User: The surface this minibinder covers is a patch of loops, strands and a short helical stretch on the SANTA domain of Arabidopsis thaliana EMBRYO DEFECTIVE 1674. How does the binder sit there?

Target: VTLSDWWLTKKGKDLCIKGFESNGASGVRLFSSGTISKRHESTTLEAIDGITISINGFINRSRCLENGISIEVCNRFRLGFPYDWEDY

Starting binder: SAGLSSSEREQYVILVEAVKEGPEFDQIRNAYRQMSPNLRKVVMKFLFSYYKKKGELEEFIKRVLN

Folding the sequences together gives this model.
């Protein structure tokens, strides 16, 4: 799954990604991931259900803030997931 | 701006701000690879100057460009 205009959500300690998936000619749809369990690299993540998520572009800071993600976390994830992503 | 669209200018400003927060080189590499060719040219001038001043230019070249 490849997402653009993406942002973070948290449920307790569980970190999830939301964003927009392009479905070819049918347009875009909102995608919501399961809990992120692995970071393969800054823009390639894996959820606990085994789905691989690729993120494009910068984090959507406004949507992060609307979902209770601190500005400090938004800044650290601005270009993708940092190596120490689990510490946030 | 050097012929950049408004979207490209916004991306440039965001990258400059992000770089000052001390991102990892793979974060910079992946962001750079997603940029348009015109934006890449402008961004590369900034990144070279920035990492040269920090004494990290050789590592930047190795990790981001190679």
């Amino acid at each position: 799954v490849t997402l653009s205009d993406w942002w973070l959500t948290k449920k307790g300690k569980d970190l999830c990604i939301k964003g927009f998936e392009s479905n070819g000619a049918s347009g875009v749809r909102l995608f919501s991931s399961g809990t992120i369990s692995k970071r393969h690299e800054s823009t390639t993540l894996e959820a606990i259900d085994g789905i691989t998520i690729s993120i494009n572009g910068f984090i959507n800071r406004s949507r992060c803030l609307e979902n209770g993600i601190s500005i400090e976390v938004c800044n650290r994830f601005r270009l993708g997931f940092p190596y120490d992503w689990e510490d946030y | 701006s050097a012929g950049l669209s408004s979207s490209e200018r916004e991306q440039y400003v965001i990258l400059v701000e992000a770089v000052k927060e001390g991102p990892e080189f793979d974060q910079i590499r992946n962001a750079y690879r997603q940029m348009s060719p015109n934006l890449r040219k402008v961004v590369m001038k900034f990144l070279f100057s920035y990492y040269k001043k920090k004494g990290e230019l050789e590592e930047f070249i190795k990790r981001v460009l190679n």

Reply: All structures and binding effects here are computed, not measured. The binder's first helix lies against target F58, R78 and L79. The following loop and second helix offer acidic side chains to target R39 and hydrogen bonds to target E41, S42, N56 and nearby backbone. Each variant makes swaps in the parent sequence, meaning the best binder so far.

User: What does A18->Q/D26->N/N30->F do? A18 rests on target R78 and L79, D26 pairs with target R39, and N30 hydrogen-bonds to target E41 and S42.

Reply: Computed binding goes down sharply, and no reliable pose emerges. Crowding, lost charge and lost hydrogen bonds could each contribute.

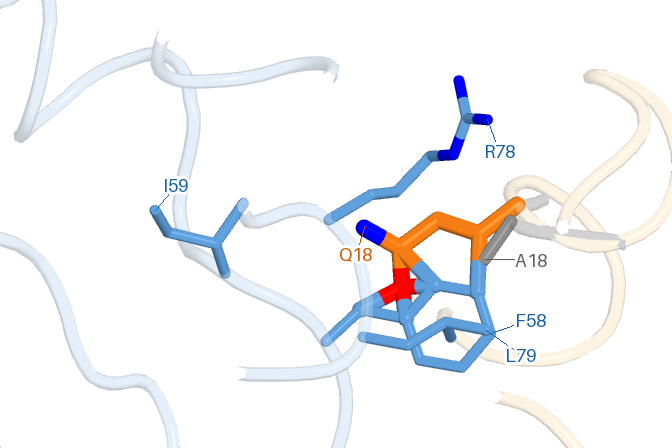
A18->Q near target F58, R78 and L79, with the old binder overlaid on the new pose, the old side chain gray, the new orange and target residues blue. The close-ups each come from a single predicted structure, whose polar contacts are dashed; some don't hold up in repeat predictions, and the text doesn't count them.

User: And P23->F? This loop proline touches target L79.

Reply: Computed binding goes far down, leaving the binder's placement uncertain. An aromatic ring may be too bulky here.

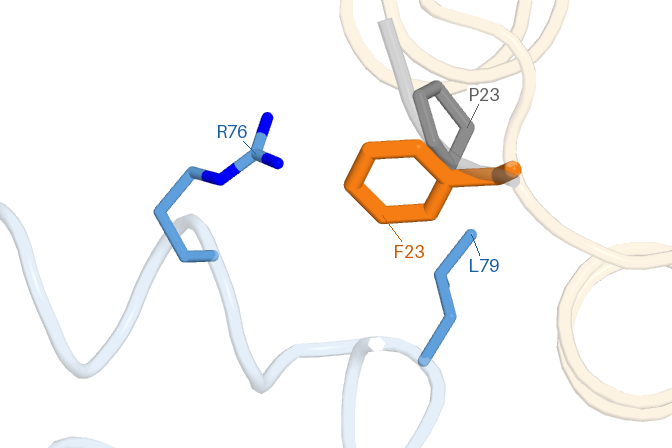
P23->F beside target R76 and L79.

User: What about A2->L/G3->N/Q34->R? Only Q34 has steady contacts, bonding to target N56 and the backbone of target I55 and G57.

Reply: Computed binding goes down. Arginine keeps the N56 bond but loses both backbone bonds, a plausible cause, though the other swaps may matter without touching the target.

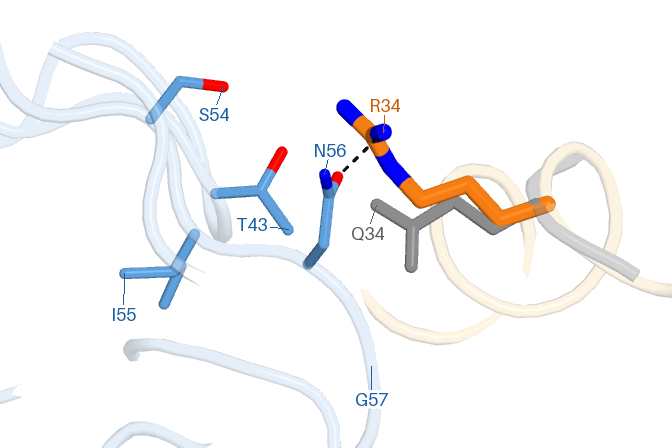
Q34->R near target I55, N56 and G57.

User: How does G22->Y/Q27->F/Q34->W fare? G22 grazes target R76. Q27 lies against target S42 and L79 and bonds to the backbone of target R76 and G80, while Q34 holds the stretch around target N56.

Reply: It sends computed binding steeply down, with no dependable pose. Aromatic rings probably cannot reproduce the glutamines' hydrogen bonds, and may also crowd the site.

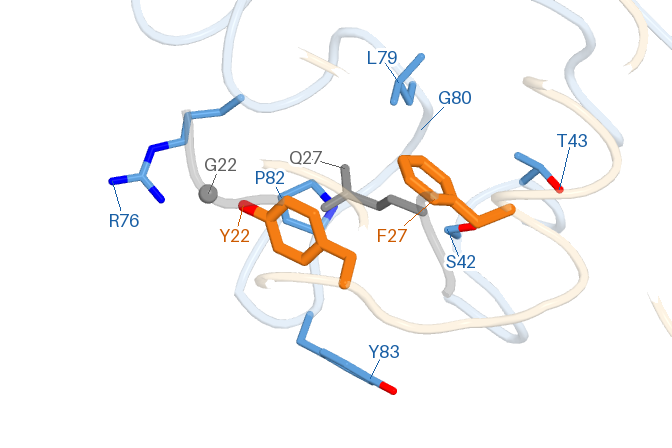
Q27->F and G22->Y near target S42, R76, L79 and G80.

User: Consider A18->S/V19->T/F60->A. Only A18 contacts the target, at R78 and L79.

Reply: Here computed binding goes down. Serine touches only L79, and binder E17 loses its salt bridge to target R78. That loss may be responsible, but it cannot be assigned to one swap.

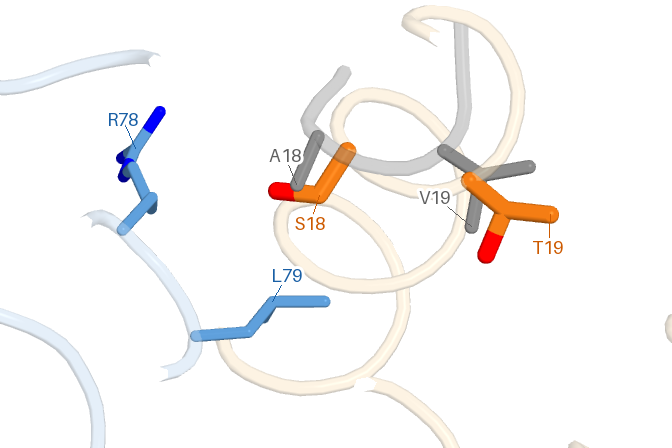
A18->S and V19->T with target R78 and L79.

User: What of M35->I? The methionine just brushes target F58.

Reply: Computed binding goes down. Isoleucine makes no lasting contact, and binder A18, P23 and E24 lose packing against target R78, L79 and P82, respectively. Its branching may shift how the binder sits.

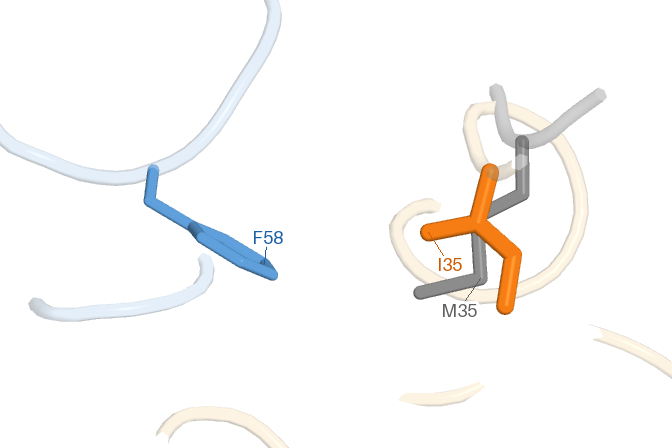
M35->I with target F58.

User: And L15->F/Q27->A/E59->Q? L15 touches target L79, Q27 bonds to target backbone, and E59 has no steady partner.

Reply: Computed binding is essentially unchanged, so the parent sequence stays. Alanine loses glutamine's bonds, though its backbone bonds to target S42. Binder F15 covers target F58 and L79, and binder E21 pairs with target R76 as binder E17 releases target R78. Gains may offset losses.

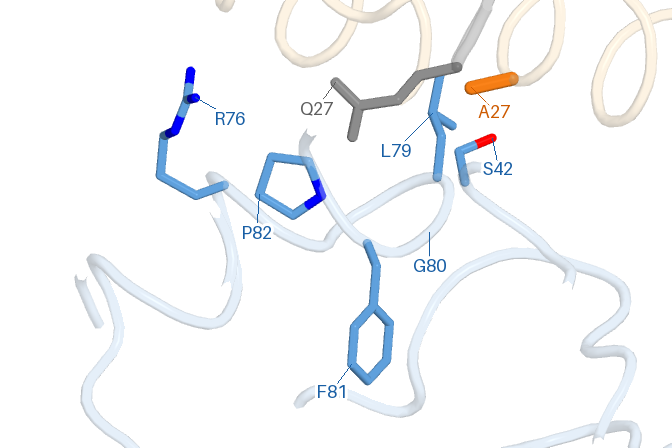
Q27->A near target S42, R76, L79 and G80.

User: What happens with I14->L? The isoleucine lies against target F58 and R78.

Reply: That takes computed binding down. Leucine keeps only F58, which gains contact with binder L15 but loses binder Q11. Since the two side chains are equal in size, shape seems to matter.

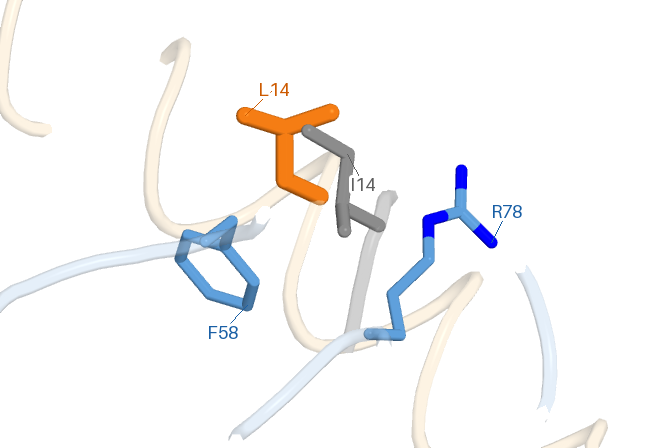
I14->L beside target F58 and R78.

User: How about P23->V/D26->E/Q34->H? The originals meet target L79, R39 and the N56 stretch, respectively.

Reply: Computed binding goes down a long way, and the pose is too uncertain to read. Glutamate keeps the charge but changes its reach, and histidine may miss glutamine's bonds.

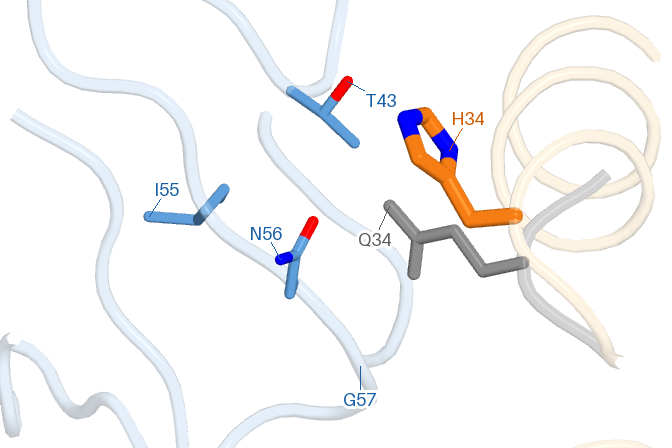
Q34->H near target I55, N56 and G57.

User: And Q27->M alone, replacing the glutamine that bonds to the backbone of target R76 and G80?

Reply: Computed binding goes down. Methionine nestles against target S42, L79, G80 and P82 but makes neither bond. Packing apparently does not compensate for an amide that satisfies polar backbone groups.

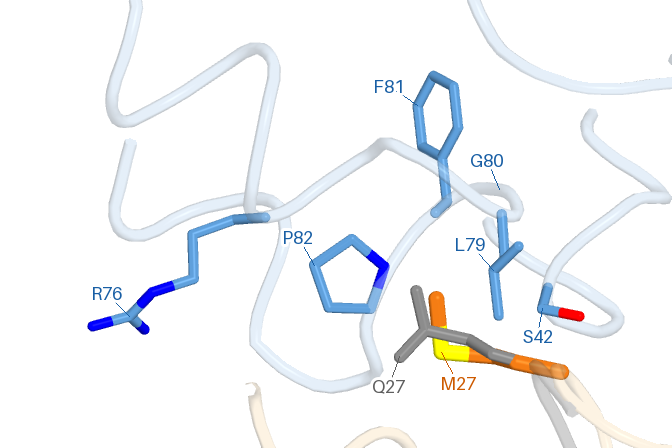
Q27->M among target S42, L79, G80 and P82.

User: What does A18->N/G22->W/N30->V give? A18 touches target R78 and L79, G22 skims target R76, and N30 bonds to target E41 and S42.

Reply: Computed binding goes down heavily, without a trustworthy pose. Valine's side chain cannot hydrogen-bond and the other swaps add bulk, so several causes are possible.

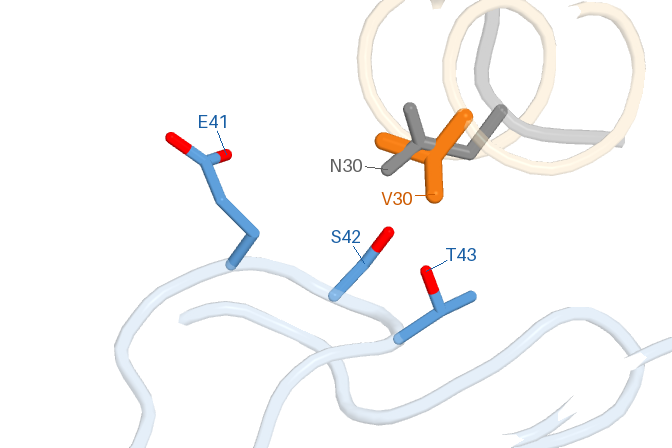
N30->V near target E41, S42 and T43.

User: What about N30->Q/F60->A/R63->K? N30 bonds to target E41 and S42, while the other two, in the fourth helix, lack steady target contact.

Reply: Computed binding goes up, and this becomes the parent sequence. Binder Q30 keeps the E41 bond and touches target T43, binder D26 now bonds to target S42, and binder Q27 reaches target F81. The longer amide may organize this polar network better, though it is not tested alone.

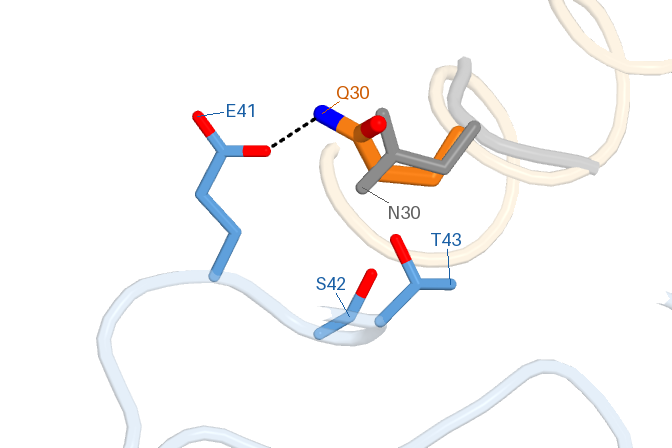
N30->Q near target E41, S42 and T43.

User: And P23->A, at the proline resting on target L79?

Reply: Up goes computed binding, so the swap is carried forward. Alanine only grazes target R76 and L79, but neighboring binder E24 gains a salt bridge to R76. A small residue without proline's ring may let the loop adjust, whereas phenylalanine or valine may crowd it.

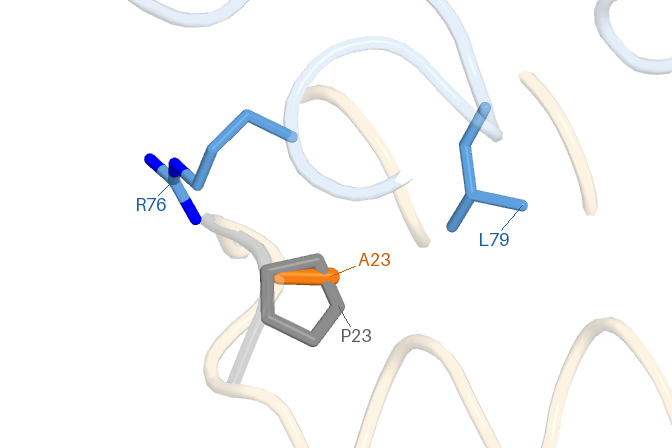
P23->A beside target R76 and L79.

User: How does S5->T/A18->S/Y51->F do? A18 now touches only target L79, and the others have no steady target partners.

Reply: Computed binding goes up, and all three enter the parent sequence. Serine still touches L79, and the contacts do not explain the gain. A18->S also appears in an earlier losing variant, so its context or companion swaps probably matter.

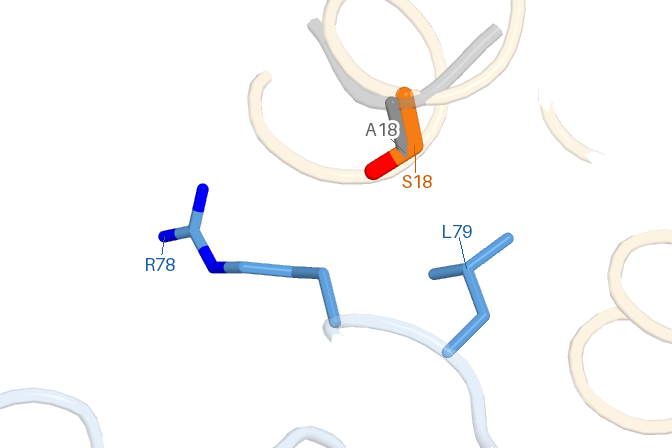
A18->S beside target R78 and L79.

User: What about G22->Y alone? The glycine's backbone now bonds to target R76.

Reply: Computed binding goes down. Tyrosine lies against target N75, R76 and R78 and bonds to N75's backbone, but binder E24 loses its bridge to R76, and binder Q34 its bond to target N56. The ring seems to displace more useful interactions than it adds.

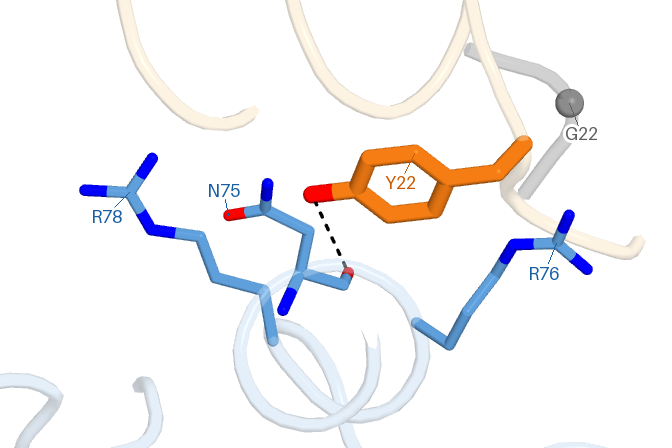
G22->Y near target N75, R76 and R78.

User: Consider I14->D/E24->D/Q34->Y. I14 touches target F58 and R78, E24 bridges target R39 and R76 while lying on target P82 and Y83, and Q34 bonds around target N56.

Reply: Computed binding goes down markedly. Binder D24 keeps R39 and Y83 but loses R76 and P82, perhaps through shorter reach. Binder Y34 packs without hydrogen bonds, and binder D14 sets a charge against the F58 ring. Each could be costly.

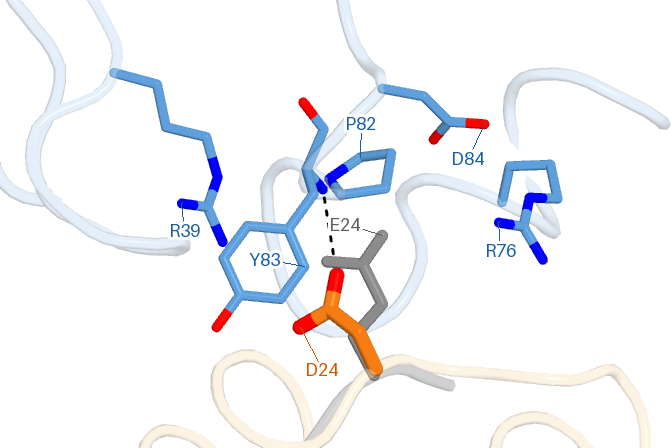
E24->D among target R39, R76, P82 and Y83.

User: And Q11->Y/E21->V/Q27->I? Q11 touches target F58, E21 brushes target N75, and Q27 bonds to the backbone of target R76 and G80.

Reply: This drives computed binding far down. Tyrosine spreads over target G57, F58 and L79, but valine has no steady contact, isoleucine lacks the backbone bonds, and binder G22 and E24 both release target R76. The polar losses probably outweigh the added packing.

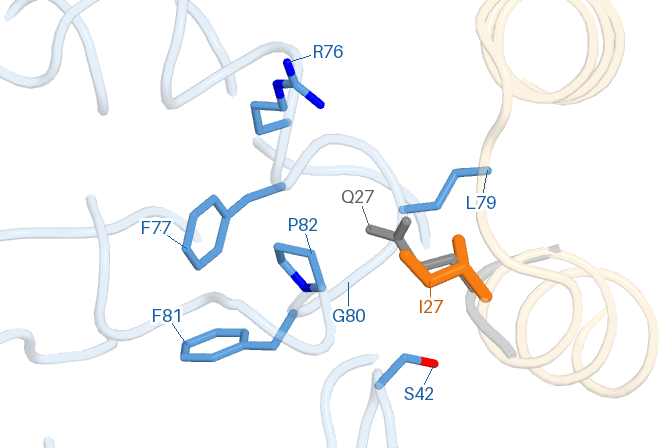
Q27->I near target S42, R76, L79 and P82.

User: What does T5->S/Q30->N/K45->I do? Only Q30 engages the target, bonding to E41 and touching T43.

Reply: Computed binding goes down. Asparagine keeps those contacts and adds a bond to target S42, but binder D26 sits near the like-charged target E41, and binder Q34 loses its bonds to target I55 and N56. This fits a preference for glutamine at binder position 30 without isolating it.

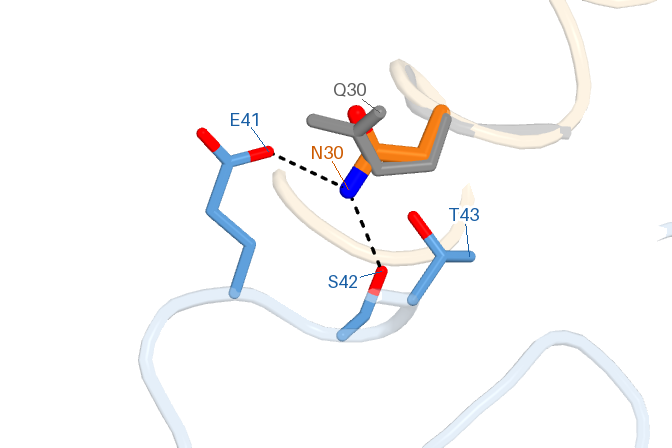
Q30->N near target E41, S42 and T43.

User: How about I14->T, where isoleucine lies against target F58 and R78?

Reply: With threonine, computed binding goes down. Both contacts persist, so they offer no explanation, though a smaller, more polar side chain may cover F58 less well.

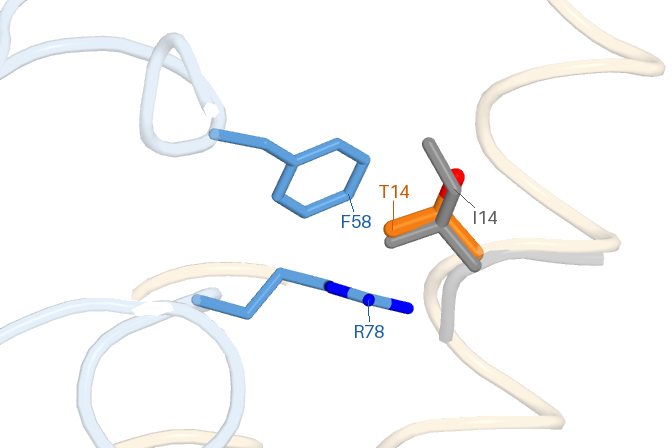
I14->T beside target F58 and R78.

User: Which design comes out best overall?

Reply: It is the parent sequence carrying S5->T/A18->S/P23->A/N30->Q/Y51->F/F60->A/R63->K. Relative to the start, computed binding goes up greatly, and the interface is predicted with confidence.

Final binder: SAGLTSSEREQYVILVESVKEGAEFDQIRQAYRQMSPNLRKVVMKFLFSYFKKKGELEEAIKKVLN

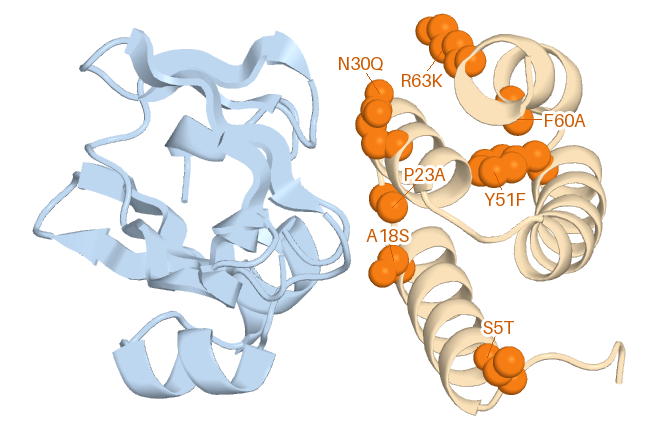
The final complex, with the target pale blue, the binder pale orange and side chains that differ from the start as orange spheres.

User: So what does this target want from a binder?

Reply: The predictions favor close packing beside a well-fitted polar network. On the binder's first helix, Q11 and I14 cover target F58, with isoleucine preferred to leucine or threonine at 14, and binder E17 pairs with target R78. Small binder residues S18 and A31 fit against target L79.

In the binder's loop, the predictions favor compact G22 and A23, followed by E24, an acid long enough to reach both target R39 and R76. On the second helix, binder D26 engages target R39 and S42. Three binder glutamines complete the network: Q27 for the backbone of target R76 and G80, Q30 for target E41, and Q34 for target N56 and its flanking backbone.

They argue against aromatic bulk at binder positions 22 and 23, and against exchanging the glutamines' hydrogen bonds for larger hydrophobic surfaces, although much of the latter evidence comes from combined swaps.